# Editing a minibinder against a Pseudomonas DUF2218 protein

A lysine at the end of a helix is the most distinctive residue of this site on the DUF2218 domain-containing protein from Pseudomonas. Our 84-residue starting minibinder surrounds it, laying hydrophobic side chains against it and offering hydrogen bonds from its own backbone.

Target: MTISTARITTATPSRYITRLCKHWGHKFEVTFDEQKGLIQFPAGTCQLEAQDGVLLAKIEFPSEDLEKMEEVVADHLQRMGSGEALIIEWARA

Starting binder: SEQSRRIRRVQARYMRIFERFVRREGEKYLPGMSPEQIRSMGAVLIALFLIALDDQSLEELERVPEEAFVRFMREYLERLQAAQ

Backbone model:
């Protein structure tokens, strides 16, 4: 299992947490509130945390799957915003 | 919870389809993989398939034809092999 993280500048981090967790909450096990979210995929996890003007995203998957899941999570985060262009840069641990 | 149990049931259905796929076509698509690597691949394929069906409810996912998931797995694994 390998960890990848992103710090995403946004005025509305809680909105992304709520929207993404609701979007996936009927396909995967999800726990969330306005400050934190956890999405449990069969192969790994996605954790979200809201801070002042920042959305923190942390994913954990087998190393061979991490790049694909980075792409998937980033794409869906972009879709949860109403026209906001997010800059999402992943950093491996 | 009831929602969590339904999610697990749907995922278990797709895991069983994957296990049958491994028995029938695993030598072609997953050559030389350990049992742990095969299990990990199955988990990723299920996640990706469920994500790709963004507009489907849990009830609809229970009724997706098995052949749709099998075709998805073949296509994904063929692309993976071609990239090597």
């Amino acid at each position: 299992m390998t960890i990848s993280t992103a710090r995403i500048t946004t005025a509305t981090p809680s909105r992304y947490i709520t929207r993404l967790c609701k979007h996936w909450g009927h396909k995967f096990e999800v726990t969330f509130d306005e400050q934190k979210g956890l999405i449990q995929f069969p192969a790994g996890t996605c954790q979200l945390e809201a801070q002042d003007g920042v959305l923190l995203a942390k994913i954990e998957f087998p190393s061979e799957d991490l790049e694909k899941m980075e792409e998937v999570v980033a794409d869906h985060l972009q879709r949860m915003g109403s026209g906001e262009a997010l800059i999402i840069e992943w950093a491996r641990a | 919870s009831e929602q969590s149990r339904r999610i697990r049931r749907v995922q278990a259905r797709y895991m069983r389809i994957f296990e049958r796929f491994v028995r029938r076509e695993g030598e072609k698509y997953l050559p030389g993989m350990s049992p742990e690597q095969i299990r990990s691949m199955g988990a990723v394929l299920i996640a990706l398939f469920l994500i790709a069906l963004d507009d489907q409810s849990l009830e609809e996912l229970e009724r997706v034809p098995e052949e749709a998931f099998v075709r998805f797995m073949r296509e994904y694994l063929e692309r993976l092999q071609a990239a090597q």

That lysine is the target's K27. Nearby, the target's W24, F28, F41, P42 and V72 form a hydrophobic patch, which the binder covers with helix 2. Binder helix 1 runs past target residues H26 to E29, and the loop after helix 2 brings the binder's D54 to the target's K27 and R79.

Every structure here, and every gain, loss or tie, is a computed estimate rather than a measurement. All edits are to the binder, and each mutant is compared with the parent sequence, meaning the best design up to that point.

## 1. How do L30->F and S57->T fare together?

Result: The mutant ranks far worse, and both edits are dropped. Neither loop residue has a lasting contact with the target in the parent sequence, and the mutant cannot be placed on the target reliably. Extra bulk or branching may disturb the binder's loops, but the contacts offer no explanation.

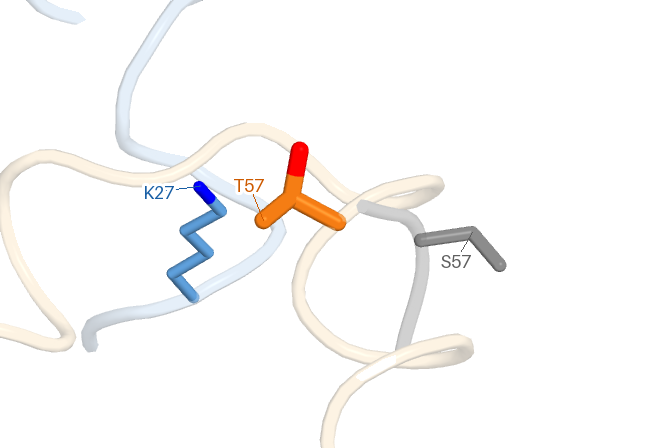
S57->T is overlaid on the parent sequence's pose near target K27, with the old side chain gray, the new one orange and the target residue blue. Dashes in these pictures mark polar contacts in a single prediction; the discussion ignores those that don't recur across predictions.

## 2. What does S40->L do in helix 2?

Result: It ranks far worse, so serine stays. The binder's S40 only grazes the target's P62, E64 and D65, and with leucine there is no trustworthy model of the complex. A larger, oily side chain plausibly fits poorly beside acidic residues that prefer water.

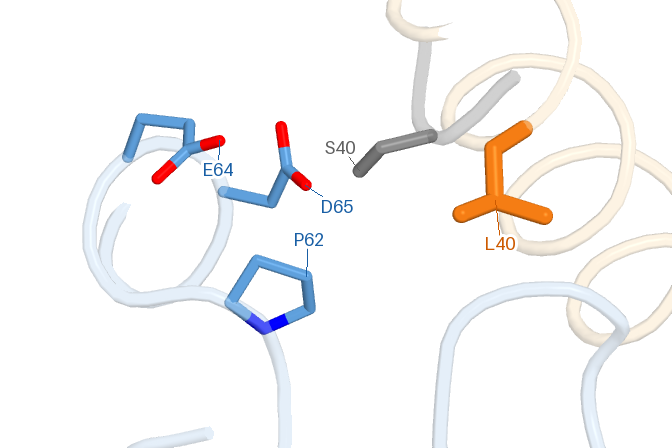
S40->L is overlaid on the parent sequence's pose beside target P62, E64 and D65.

## 3. What comes of two alanines, V22->A and Q56->A?

Result: This pair ranks better and gives us a new parent sequence. Binder position 22, in helix 1, has no stable target contact with either side chain, while loop position 56 just brushes the target's K27 before and after. The binder's D54 also stops resting against the target's H23. None of this accounts for the gain, and neither edit can be credited alone.

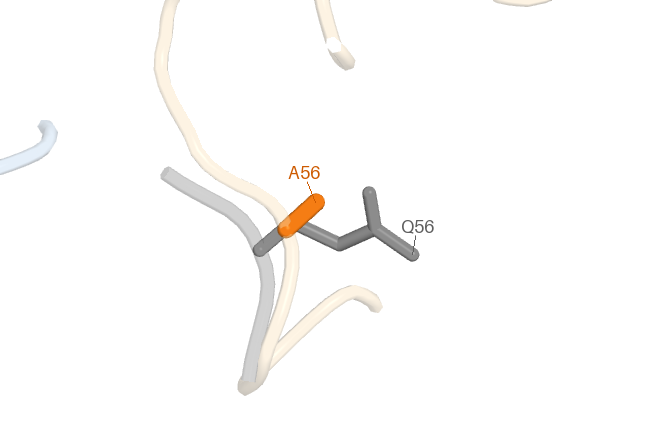
Q56->A is shown with no target residue near enough to draw.

## 4. How does helix 1 respond to I7->W and Q11->F?

Result: The aromatic pair ranks far worse and is discarded. In the parent sequence, the binder's I7 lies against the target's H26, K27 and F28, while its Q11 hydrogen-bonds to the target's K27 backbone and touches P42. The mutant has no dependable binding arrangement. The rings may crowd this stretch, and phenylalanine cannot make glutamine's hydrogen bond, though either edit could be responsible.

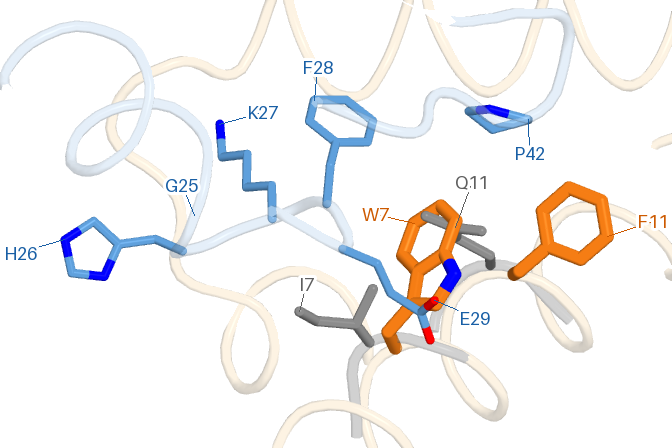
I7->W and Q11->F appear with target residues G25 through E29 and P42.

## 5. What happens with S4->R?

Result: The ranking is about the same, and the parent sequence stands. Near the start of helix 1, serine makes only glancing contact with the target's E29. Arginine might be expected to pair with that acid, but it hydrogen-bonds to the target's T31 instead. At the edge of an interface, such a bond may be worth little more than one to water.

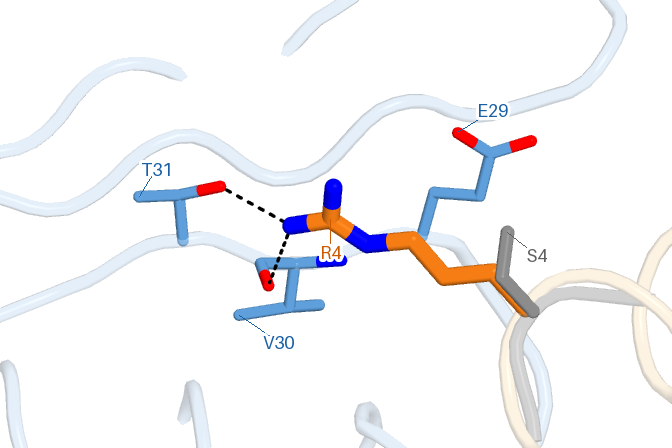
S4->R is shown beside target E29, V30 and T31.

## 6. What if A47->M and I51->A redistribute bulk along helix 2?

Result: The mutant ranks far worse, and neither edit is kept. The binder's A47 only skims the target's F28, F41 and P42, whereas methionine presses against F41, P42, A43, F61 and M69. Meanwhile, trimming the binder's I51 gives up side-chain packing with the target's W24 and V72. The alanine still touches target F28, and its backbone hydrogen-bonds to W24 and H76.

Elsewhere, the binder's A43 parts from the target's A43, and the binder's D54 loses its backbone bond to target K27. Uncovering part of the hydrophobic patch is a likely cost, but the methionine may contribute too.

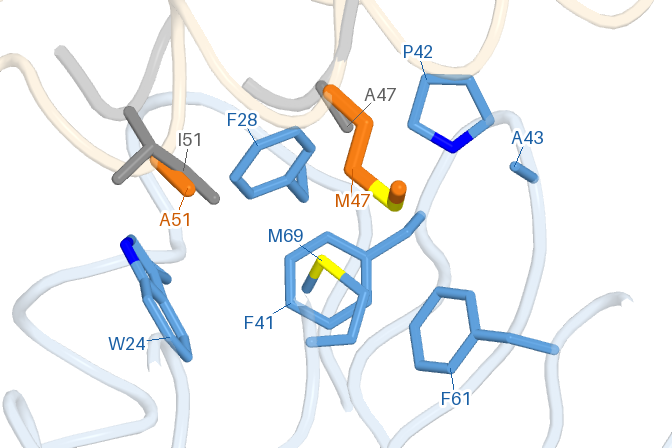
I51->A and A47->M are drawn among target W24, F28, F41, P42, A43, F61 and M69.

## 7. Where do A43->W and D54->N leave the design?

Result: It ranks worse, so the parent sequence is unchanged. Tryptophan in helix 2 touches the target's P42 and A43, just as alanine does. In the following loop, asparagine preserves aspartate's hydrogen bonds to target H23 and K27 but, being uncharged, loses the salt bridge to R79.

The binder's Y76 gains contact with target K68, while helix 1 loses its packing against target H26 and its bond to the K27 backbone. The missing charge is a reasonable suspect, although the tryptophan cannot be ruled out.

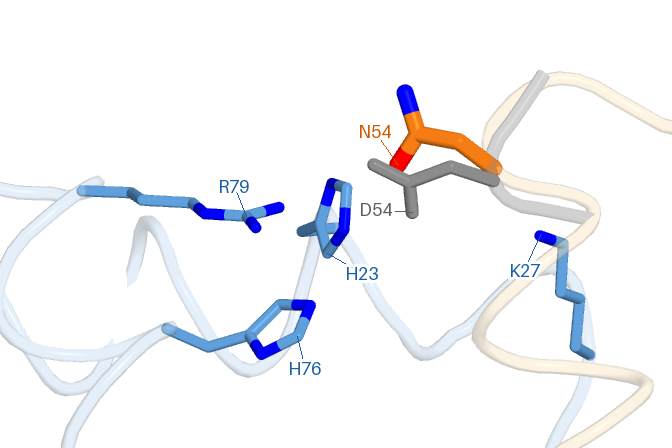
D54->N is shown with target H23, K27, H76 and R79.

## 8. What is the effect of Y14->L in helix 1?

Result: Leucine ranks far better and is carried forward. Neither side chain holds a contact with the target, yet the interface shifts. The binder's I46 now meets target P42, its L50 leans on target K27, and its A56 backbone bonds to target H26. In exchange, the binder's I7 leaves K27, and its D54 loses hydrogen bonds to target H23 and K27. The effect seems indirect, perhaps because leucine lets the binder's helices settle together differently.

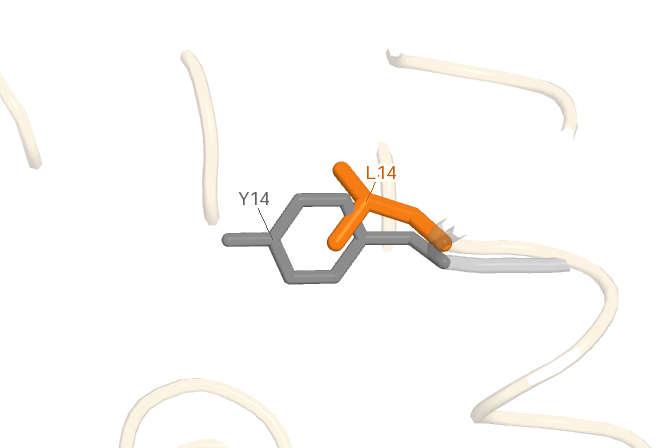
Y14->L is shown without target residues, as none lies close enough.

## 9. How does a charge in helix 2, A47->R, play out?

Result: Arginine ranks far worse and is set aside. The alanine it replaces sits against the target's F28, and the mutant's position on the target is too uncertain to read. A long, charged side chain is probably hard to accommodate on this aromatic surface.

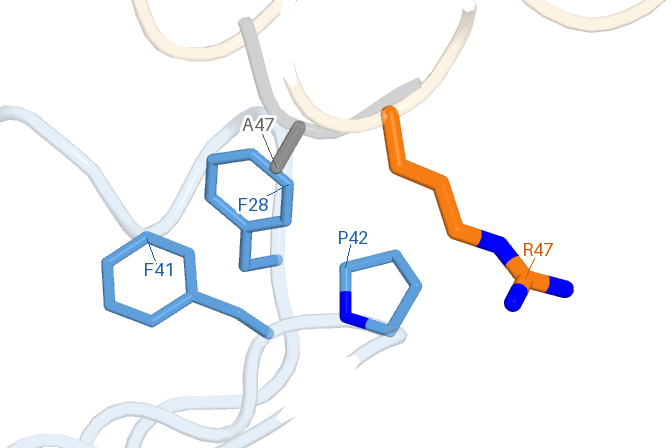
A47->R appears next to target F28, F41 and P42.

## 10. What about A47->S at the same position?

Result: Serine ranks better and joins the parent sequence. Where alanine touches the target's F28, serine hydrogen-bonds to the backbone of target A43 and rests against F61. The binder's V44 also gains contact with those same residues, and its I7 returns to target K27 as its L50 stops packing there. Serine seems small enough to let the helix sit close while its hydroxyl satisfies a polar backbone group.

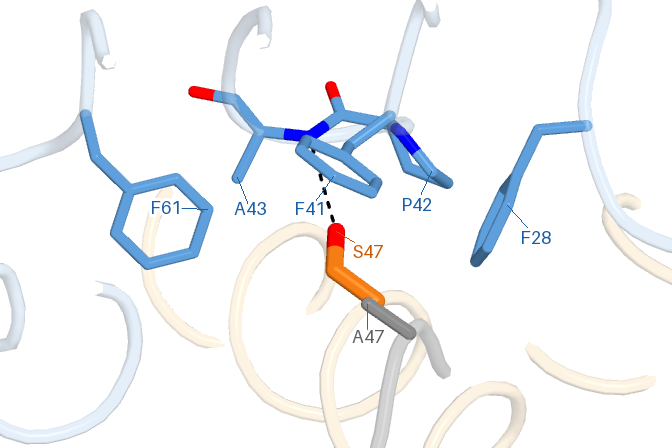
A47->S is drawn with target F28, F41, P42, A43 and F61.

## 11. What does a ring do in V44->F?

Result: The mutant ranks about level, and valine is retained. In helix 2, valine contacts the target's A43, F61, P62 and D65, while phenylalanine lies against D65, K68 and M69. Contacts also lapse between binder S47 and target F61, binder I51 and target M69, and binder D54 and target H76. The ring appears to trade one set of interactions for another of similar value.

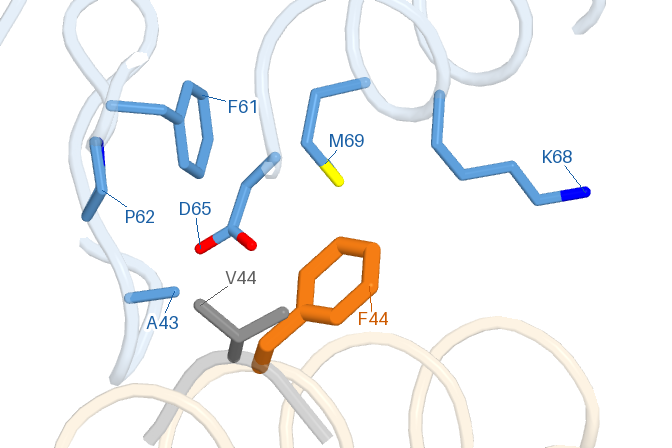
V44->F is shown among target A43, F61, P62, D65, K68 and M69.

## 12. How do A56->E and Y76->F compare with the parent sequence?

Result: They rank about the same and are not adopted. Loop position 56 bonds to the target's H26 through its backbone, which glutamate does just as alanine does. In helix 4, tyrosine hydrogen-bonds to target D65 and lies against D65 and K68, whereas phenylalanine scarcely reaches D65. The binder's L58 also loses touch with target H26. These lost contacts look dispensable, unless the two edits offset each other.

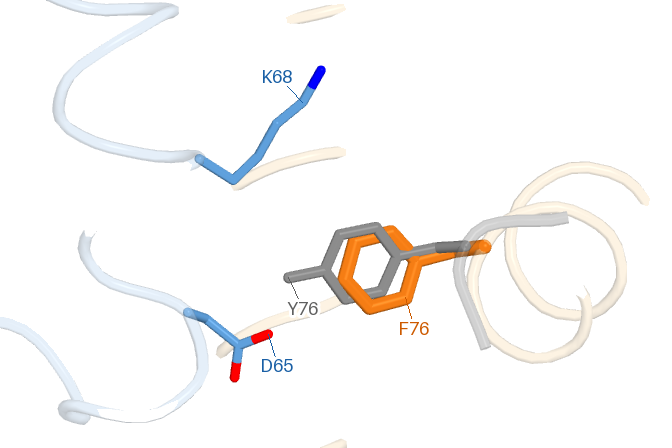
Y76->F appears beside target D65 and K68.

## 13. What follows from S47->M?

Result: Methionine ranks worse, so serine remains in helix 2. The longer side chain spreads across the target's F41, P42, A43, F61 and M69, but forfeits the hydrogen bond to the A43 backbone. The binder's V44 also comes away from target A43 and F61, and its Q11 from target P42. Methionine's wider reach apparently comes at the expense of the fit around it.

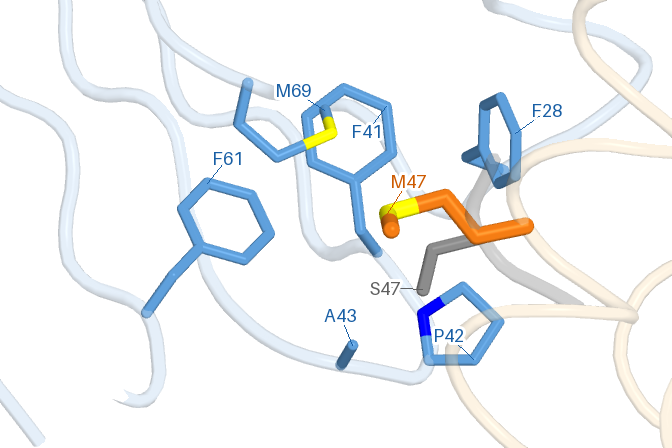
S47->M is drawn with target F28, F41, P42, A43, F61 and M69.

## 14. How does L80->I fare in helix 4?

Result: The ranking hardly moves, and leucine stays. It only brushes the target's D65, and isoleucine makes no persistent contact. Exchanging similar hydrophobic side chains on the fringe of the site probably alters little.

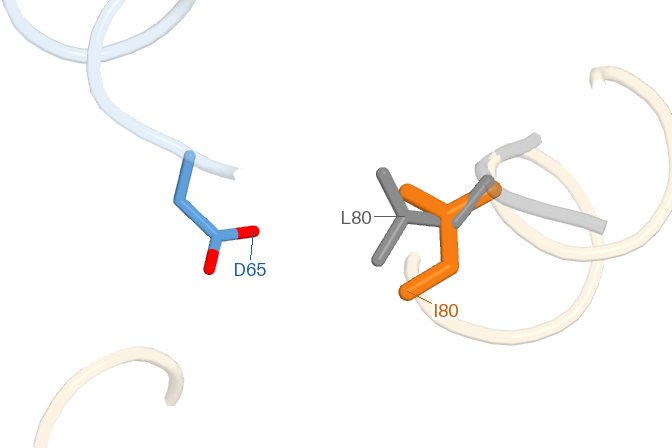
L80->I is shown near target D65.

## 15. What do Q3->R and I46->V do together?

Result: This mutant roughly ties with the parent sequence, which is kept. In helix 1, arginine reproduces glutamine's hydrogen bond to the backbone of target G25. In helix 2, valine rests on target P42 as isoleucine does. Each replacement supplies the same kind of contact, which may explain the tie.

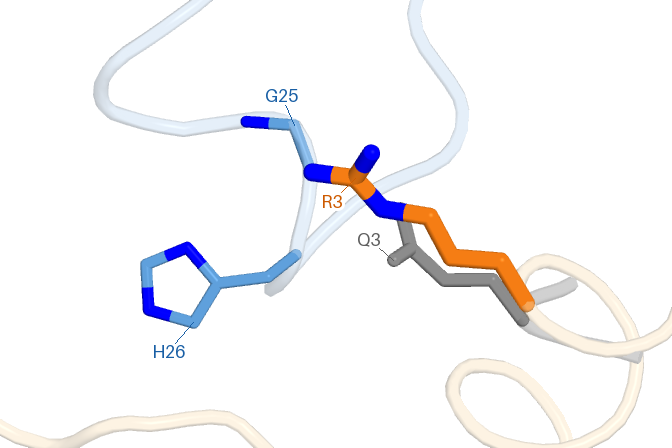
Q3->R appears with target G25 and H26.

## 16. What happens when D54->E lengthens the loop's acid?

Result: Glutamate ranks about the same, and aspartate is retained. Both hydrogen-bond to the target's H76 and form a salt bridge with its R79. The negative charge seems to matter more than the exact length of the side chain.

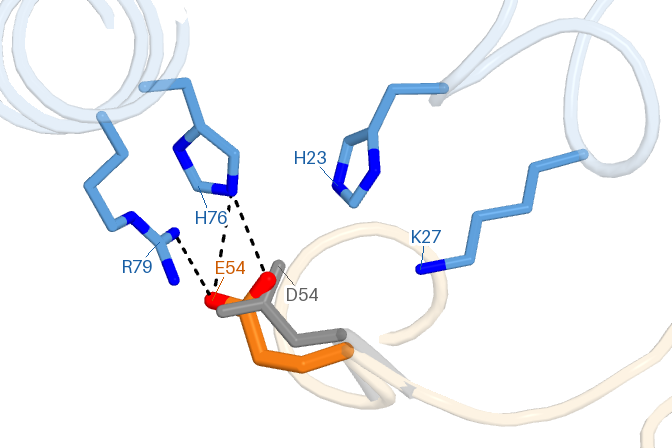
D54->E is drawn beside target H23, K27, H76 and R79.

## 17. How does Q11->Y sit in helix 1?

Result: The rank is essentially unchanged, so glutamine stays. Tyrosine keeps both the hydrogen bond to the target's K27 backbone and the contact with P42, although the binder's I7 slips off target F28. A ring can therefore fit at binder position 11, at least one that can donate a hydrogen bond.

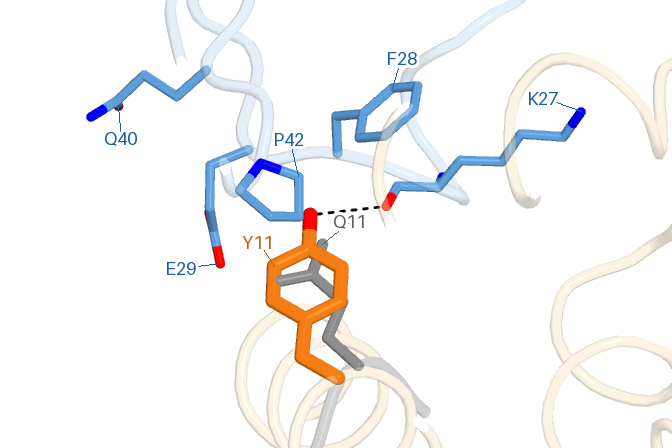
Q11->Y is shown with target K27, F28, E29, Q40 and P42.

## The final design

The best design overall is mutant 10, which carries Y14->L, V22->A, A47->S and Q56->A. It ranks far better than the start, and its interface is predicted with confidence.

Final binder: SEQSRRIRRVQARLMRIFERFARREGEKYLPGMSPEQIRSMGAVLISLFLIALDDASLEELERVPEEAFVRFMREYLERLQAAQ

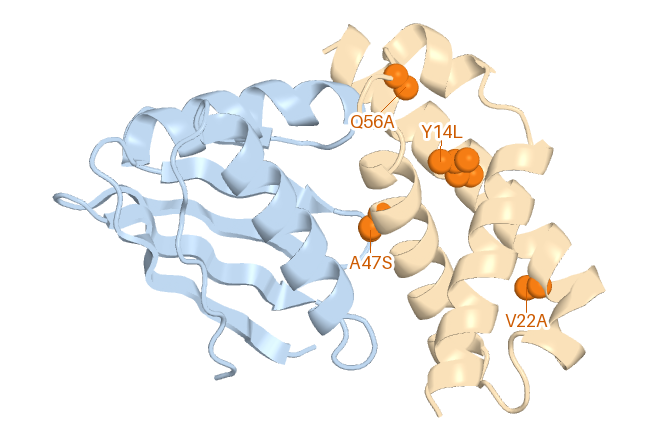
The final complex is shown with the target pale blue, the binder pale orange and the side chains that differ from the start as orange spheres.

## What this target wants from a binder

The predictions favor a largely hydrophobic helix laid closely over the target's aromatic patch. The binder's I51 is at the center, touching target W24, F28, F41, M69 and V72, with support from the binder's A43, V44, I46, L48 and L50. Binder position 47 does best with a small side chain, especially a serine that bonds to the target's A43 backbone.

Around the target's K27, the models favor aliphatic side chains at binder positions 7, 58 and 61, a hydrogen-bond donor at 11, and backbone hydrogen bonds from 50, 53 and 56. Either acid at binder position 54 can pair with the target's R79. Residues off the interface count too, as leucine ranks far better than tyrosine at binder position 14.

In the binder, the predictions argue against arginine or methionine at 47 and leucine at 40. Shrinking I51, neutralizing D54 and combining I7->W with Q11->F also look risky, though those warnings rest on paired edits.